Client: The target is an archaeal RidA family protein: MKKEAVKTGPAPLGLPFSPAVRFGELLFVSGQGPIDKSGKVILGDITTQTKATLENLKRILEAAGSNMDCVLQTTVYLRDLAEYSGMNEAYSSFFHDPKPARTTVQAGNLLFGMKVEVQGIAYVPEKQKQ

The starting binder is a nanobody: QVQLVESGGGMVQPGGSLRLSCAASGFTFENFYMSWVRRAPGKGPEWVSTIYGLFGLINYADSVKGRFTISRDNAKNTLYLQMNSLKPEDTALYYCAAELMGYGYYHWGQGTQVTVSS

The predicted pose of the binder on its target:
Amino acid sequence: MKKEAVKTGPAPLGLPFSPAVRFGELLFVSGQGPIDKSGKVILGDITTQTKATLENLKRILEAAGSNMDCVLQTTVYLRDLAEYSGMNEAYSSFFHDPKPARTTVQAGNLLFGMKVEVQGIAYVPEKQKQ
Amino acid sequence: QVQLVESGGGMVQPGGSLRLSCAASGFTFENFYMSWVRRAPGKGPEWVSTIYGLFGLINYADSVKGRFTISRDNAKNTLYLQMNSLKPEDTALYYCAAELMGYGYYHWGQGTQVTVSS
Repeated sequence: MKKEAVKTGPAPLGLPFSPAVRFGELLFVSGQGPIDKSGKVILGDITTQTKATLENLKRILEAAGSNMDCVLQTTVYLRDLAEYSGMNEAYSSFFHDPKPARTTVQAGNLLFGMKVEVQGIAYVPEKQKQ
Repeated sequence: QVQLVESGGGMVQPGGSLRLSCAASGFTFENFYMSWVRRAPGKGPEWVSTIYGLFGLINYADSVKGRFTISRDNAKNTLYLQMNSLKPEDTALYYCAAELMGYGYYHWGQGTQVTVSS
């Protein structure tokens, strides 16, 4: 069993990391932030940015044959822990029971002035292979 | 509408030089990893070089180190590849590619042909 990068284009591009890596049933997703497909930061409060961030996580998971219900663990990086409650408000609507395990920490800084970044570990359901 | 348009390909003798350009539009150019990828006749795609201008990250495939130089001009939304000391094995269709910081958004150009022959 070997790790495989999730294919998001016709060729590897020599990036220093992969958008997501699969190993067996497990899927490891790089940190996602509130950035749109054109590379523009989605401006707004923590609630707006958390929703945008989790929509990006959802998109990567679905491209890899997974989904938000398959998420096992999230790590939430906040630029300011004072915004923890607003993050939770948006976050809670993305997951059903049982909820993923979670760590939340304050980052010293995030790229482009983002308020939040989230990485995830998920599984890929096997029923589409059968 | 995202566009990546390569130019500057052509025929050149071994040891010669070419400069490729890629004009980009429709996205926030400076936030994307920009790459050159080449496809030789009968071969699969081969990564050549990547540049991310925000943090100065540049990397090259071993086969081109010391001969090729990638650069970008964010004011002109243009990616460049200076190719020196060209060899017949550099013959390929060269593509410009862009990827958004590991977010899985990829864009590709149509390619420009480079032919190195005696």

How does it sit?

Consultant: The structures and binding effects here are all computed, not measured. Numbering is sequential along each chain, with no antibody scheme.

The nanobody mainly grips loops. Its Ser35, Trp47, Ala97, Glu99, Tyr106 and Trp108 surround target Leu13, while its Tyr33 lies against target Leu15, Pro16 and Phe17. CDR1 meets target Ser38 and Gly39, CDR2 covers target Leu111 and Phe112, and CDR3 reaches target Gln32, Ile35 and Arg59.

Client: Round one is Ser35Tyr/Leu100Lys. Binder Ser35 hydrogen-bonds to the backbone of target Leu13, and binder Leu100 rests on target Ile35 and Gly39. Characterise the outcome.

Consultant: Greatly impaired predicted binding, with no reliable pose. Tyrosine may crowd target Leu13, and lysine brings charge to a nonpolar contact. Either could be responsible.

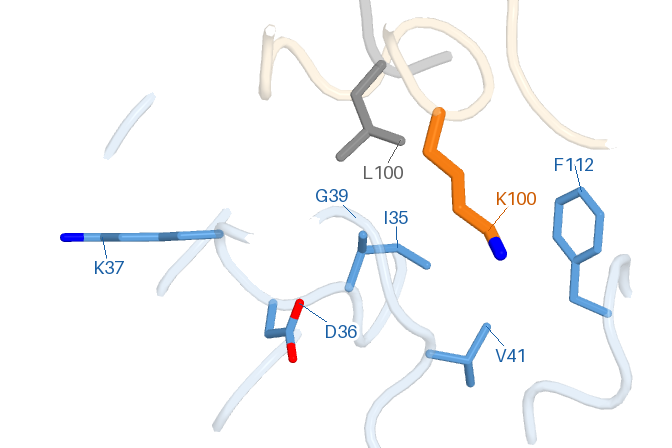
Leu100Lys near target Ile35 and Gly39, with the old side chain gray, the new one orange and target residues blue. Here and below, any dashes link polar atoms that lie close in one sampled model; a bond that most other predictions lack is treated as absent in the text.

Client: In Thr28Trp/Tyr106Thr, the old CDR1 threonine hydrogen-bonds to target Ser38, and the CDR3 tyrosine touches target Thr8, Gly9 and Leu13. What is the consequence, in brief?

Consultant: Essentially none predicted. Binder Trp28 keeps the backbone-to-backbone bond with target Ser38 and reaches target Lys40, while binder Thr106 bonds to the backbone of target Thr8. Both may be tolerated, or their effects may cancel. Neither is kept.

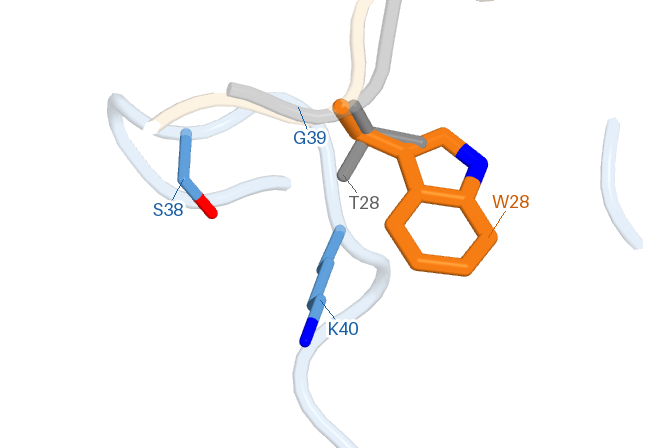
Thr28Trp beside target Ser38, Gly39 and Lys40.

Client: At the base of CDR3, Ala97 contacts target Leu13 and Ala98 only grazes it. Does Ala97Pro/Ala98Leu improve affinity?

Consultant: No, predicted affinity drops sharply. The pose shifts: binder Pro97 has no stable contact, binder Leu98 meets target Phe112, and CDR1 loses hydrogen bonds to target Ser38. Proline's rigidity or leucine's bulk may redirect CDR3.

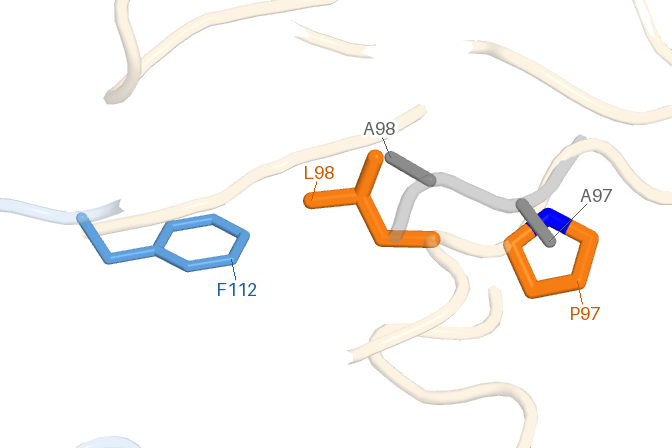
Ala97Pro/Ala98Leu with target Phe112, the old binder overlaid on the new pose.

Client: Binder Gly26 brushes target Ser38, while binder Tyr105 lies against target Lys37 and hydrogen-bonds to target Arg59. Is complex formation favoured by Gly26Lys/Tyr105His?

Consultant: Disfavoured, in the prediction. The lysine finds no steady partner, and the histidine turns to target Ile35 and the Asp36 backbone. CDR1's bonds to target Ser38 disappear too, which may contribute.

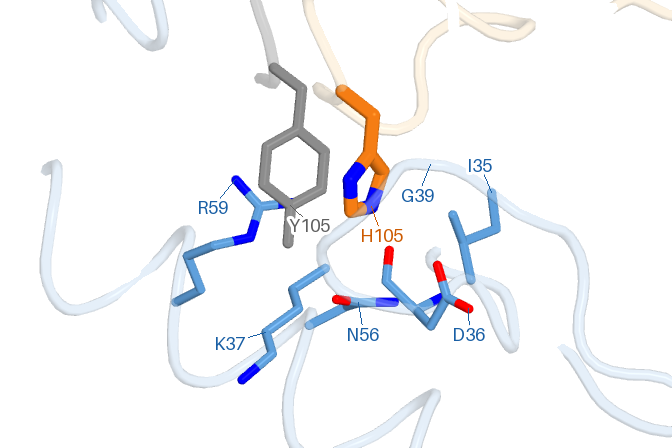
Tyr105His among target Ile35, Asp36, Lys37 and Arg59.

Client: Thr28Asp/Tyr52Ala replaces the threonine bonded to target Ser38 and a CDR2 tyrosine that scarcely reaches target Phe112. How does binding fare?

Consultant: Predicted binding is about unchanged, so the starting design stays. Binder Asp28 retains the backbone bond to target Ser38, which plausibly needs no particular side chain. Binder Ala52 makes no lasting contact, suggesting that the ring contributes little.

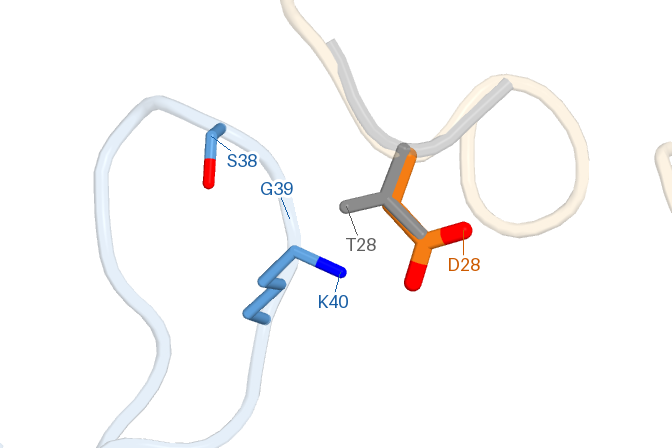
Thr28Asp beside target Ser38, Gly39 and Lys40.

Client: Binder Tyr33 covers target Leu15 through Phe17, and binder Gly104 skims target Thr8, Pro19, Arg59 and Ile60. Sum up Tyr33Leu/Gly104Gln.

Consultant: A steep predicted decline, with no dependable placement of the binder. Leucine may not replace the ring's broad surface, or glutamine may not fit where glycine sits.

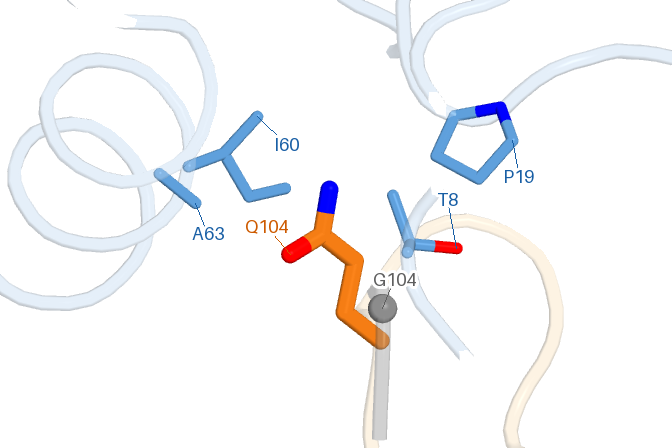
Gly104Gln near target Thr8, Pro19 and Ile60.

Client: Binder Phe32 leans on target Ser38, and binder Gly102 lightly touches target Phe17, Pro19 and Gln32. Does Phe32Val/Gly102Arg raise affinity?

Consultant: No, expected affinity falls greatly, and the pose is uncertain. Arginine is probably too large for that space, though losing the aromatic ring could also matter.

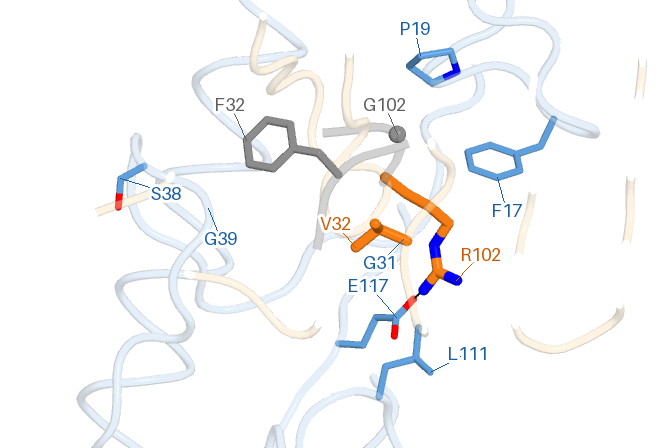
Phe32Val/Gly102Arg with target Phe17, Pro19 and Ser38.

Client: Binder Met101 contacts target Phe112, and binder Tyr105 contacts target Lys37 and Arg59. Does Met101Asp/Tyr105Lys favour the complex?

Consultant: It is strongly disfavoured in the model, and no convincing pose emerges. Aspartate would put charge against an aromatic ring, and lysine would face two positive residues, so both are suspects.

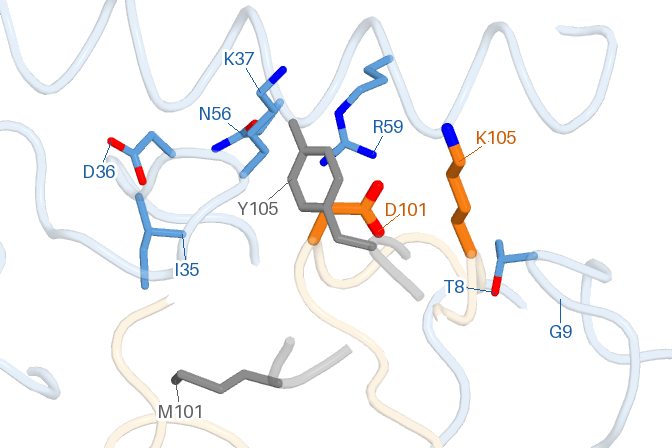
Met101Asp/Tyr105Lys laid onto the earlier design's pose, near target Asp36, Lys37 and Arg59.

Client: Binder Phe27 touches target Ser38. Binder Tyr103 lies along target Gln32, Gly33 and Ile35, bonding to the glycine's backbone. Characterise Phe27Gln/Tyr103Val.

Consultant: Severely impaired predicted binding. The glutamine bonds to the backbone of target Ser38, but binder Thr28 loses its bonds there, and the valine reaches only target Asn56. Valine seems too short to replace tyrosine, although the disturbed CDR1 may share the blame.

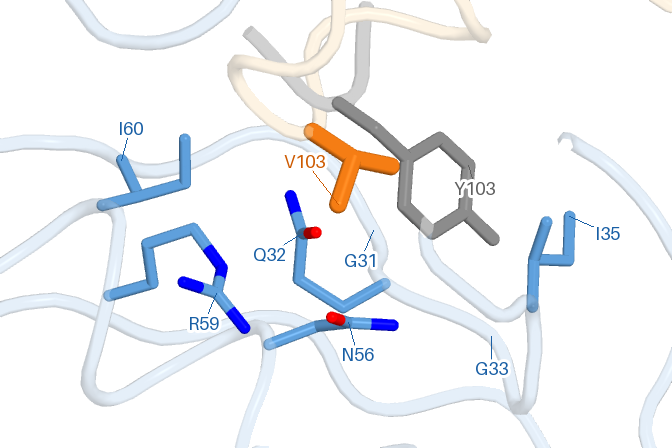
Tyr103Val among target Gln32, Gly33, Ile35 and Asn56.

Client: In CDR2, Leu57 touches target Pro16, while in CDR3, Tyr105 hydrogen-bonds to target Arg59. Describe Leu57Tyr/Tyr105Phe.

Consultant: Improvement, as predicted binding goes, making this the best design so far. Binder Tyr57 spreads over target Gly14, Leu15 and Pro16 and bonds to the glycine's backbone. Binder Phe105 gives up its hydrogen bond but lies against target Asp36, Lys37 and Arg59. Broader coverage of either loop could explain the gain.

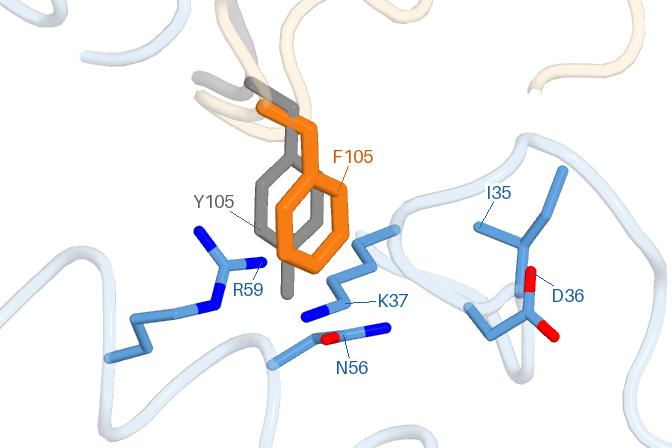
Tyr105Phe beside target Asp36, Lys37 and Arg59.

Client: On that design, Gly102Ser/Phe105Tyr changes the glycine skimming target Phe17 and Gln32 and restores the hydroxyl on the ring beside target Arg59. Does affinity improve?

Consultant: No, computed affinity is about steady, and neither substitution is kept. The serine meets target Phe17 and hydrogen-bonds with target Gly31 and Gln32, and the tyrosine regains its bond to target Arg59. These bonds may only repay the cost of shedding water. The result also hints that binder Tyr57 drives the previous gain.

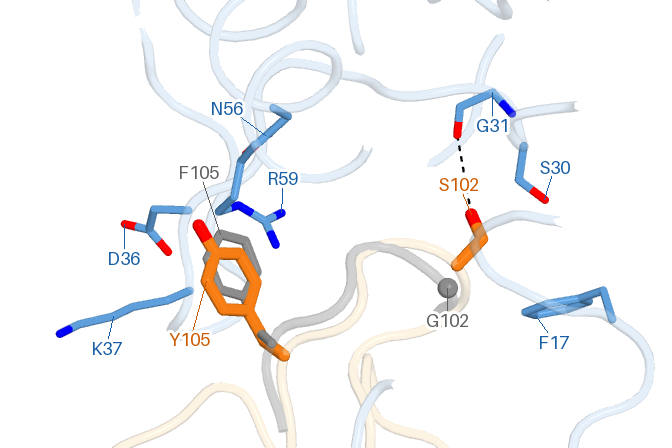
Gly102Ser/Phe105Tyr with target Phe17, Gly31, Lys37 and Arg59.

Client: Gly56Asn/Gly102Ala alters a CDR2 glycine with no steady contact and the same glycine near target Phe17. Is complex formation favoured?

Consultant: Favoured in the prediction, and both substitutions carry forward. Binder Ala102 settles against target Phe17, and its backbone bonds to target Gln32. Binder Glu99 gains a bond to target Thr8. A methyl group may fill the small space without serine's polar cost or arginine's bulk. Binder Asn56 has no stable target contact, but could help indirectly.

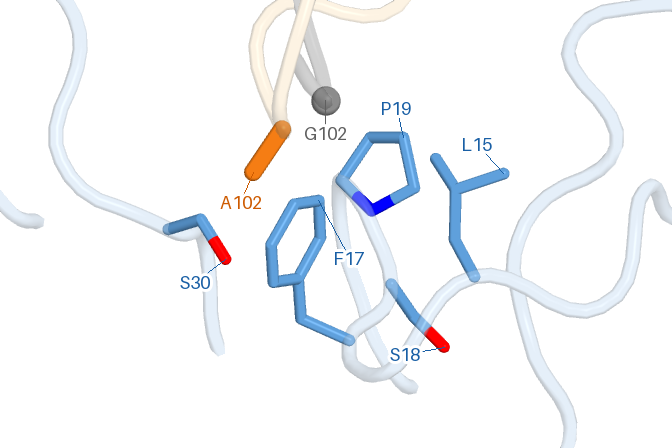
Gly102Ala near target Leu15, Phe17 and Pro19.

Client: Binder Glu99 now bonds to target Thr8 and touches target Leu15, and binder Leu100 still rests on target Ile35 and Gly39. What is the outcome of Glu99Asp/Leu100His?

Consultant: Heavily impaired modelled binding. The shorter aspartate hardly reaches the target. The histidine keeps leucine's contacts, adding target Phe112 and a bond to the backbone of target Gly39, while binder Ala102 loses its bond to target Gln32. Lost reach or a buried polar ring may outweigh the additions.

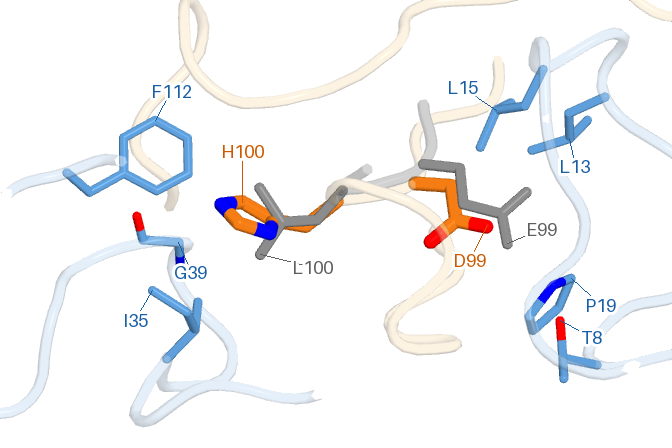
Glu99Asp/Leu100His with target Thr8, Leu15, Ile35 and Phe112.

Client: Ser35Trp/Leu100Gly replaces the serine bonded to target Leu13 and the leucine against target Ile35. What is the consequence, briefly?

Consultant: A large predicted decline, without a trustworthy pose. Tryptophan probably crowds target Leu13, and glycine removes a hydrophobic contact. As in round one, the two positions cannot be separated.

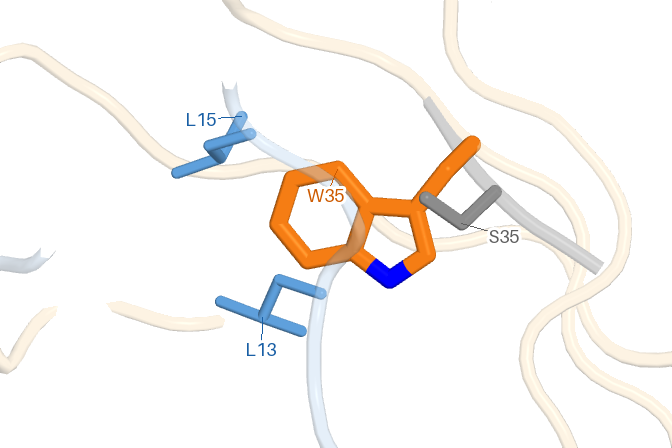
Ser35Trp beside target Leu13 and Leu15.

Client: Binder Thr28 and Thr50 hydrogen-bond to the backbones of target Ser38 and Leu13, respectively. Does Thr28Val/Thr50Ile improve affinity?

Consultant: Yes, predicted affinity improves, and this becomes the best design so far. The valine keeps the backbone-to-backbone bond with target Ser38 and touches target Gly39 and Lys40. The isoleucine trades a hydrogen bond for packing against target Gly14 and Leu15. Since other rounds varying binder position 28 change little, that nonpolar packing is the likelier cause, though it is not isolated.

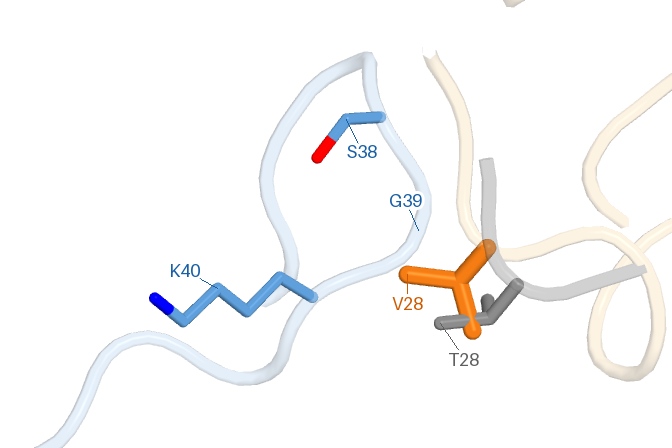
Thr28Val beside target Ser38, Gly39 and Lys40.

Client: Binder Phe27 rests on target Ser38, and binder Ala97 on target Leu13. Is the complex favoured or disfavoured by Phe27Asn/Ala97Val?

Consultant: Strongly disfavoured, by prediction. Binder Asn27 has no steady contact, and binder Val28 loses its bond to target Ser38. Binder Val97 still meets target Leu13, but binder Ser35 no longer packs there. The phenylalanine may brace CDR1, and valine may overfill the pocket.

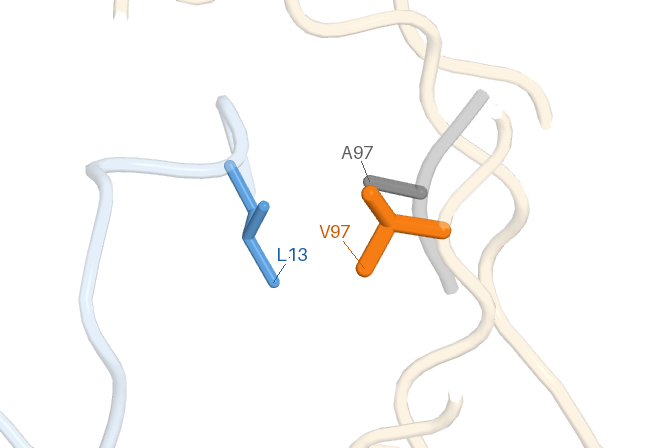
Ala97Val next to target Leu13.

Client: Which design is best overall?

Consultant: The one carrying Thr28Val/Thr50Ile/Gly56Asn/Leu57Tyr/Gly102Ala/Tyr105Phe. It is predicted to bind far better than the start, with a confidently modelled interface. Its sequence is: QVQLVESGGGMVQPGGSLRLSCAASGFVFENFYMSWVRRAPGKGPEWVSIIYGLFNYINYADSVKGRFTISRDNAKNTLYLQMNSLKPEDTALYYCAAELMAYGFYHWGQGTQVTVSS

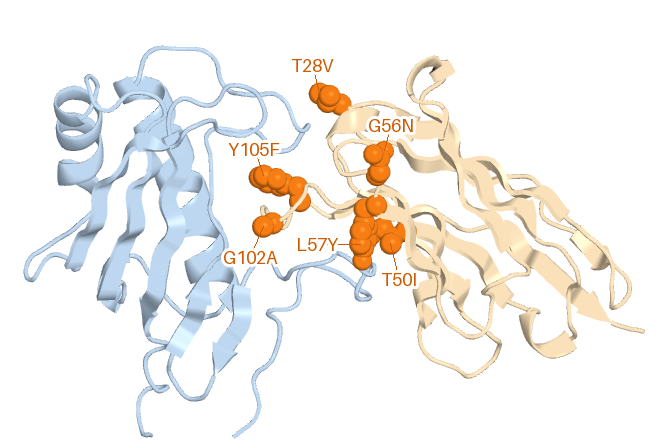
The whole final complex, with the target pale blue, the binder pale orange and side chains that differ from the start as orange spheres.

Client: What does this target want from a binder?

Consultant: The substitutions come in pairs, so preferences at single positions are inferences. The predictions favour a snug pocket for target Leu13, formed by the binder's small Ser35 and Ala97 beside its Trp47 and Tyr106. Along target Gly14 to Phe17, they favour broad aromatic or nonpolar cover from binder Tyr33, Ile50 and Tyr57.

In CDR3, they favour the reach of Glu99 towards target Thr8, hydrophobic Leu100 and Met101 against target Ile35 and Phe112, and small Ala102 and Gly104. Binder Tyr103 suits target Gln32, Gly33 and Ile35, and phenylalanine or tyrosine at binder position 105 suits target Lys37 and Arg59. In CDR1, they favour keeping Phe27 and the backbone bond from position 28 to target Ser38, while the side chain at 28 can vary.

They argue against bulk at binder positions 35, 97, 102 and 104, charge at 100, 101 and 105, and removing the rings at 27, 33 and 103. Extra hydrogen bonds alone do not reliably raise predicted affinity, and close packing that preserves the backbone bonds appears to serve better.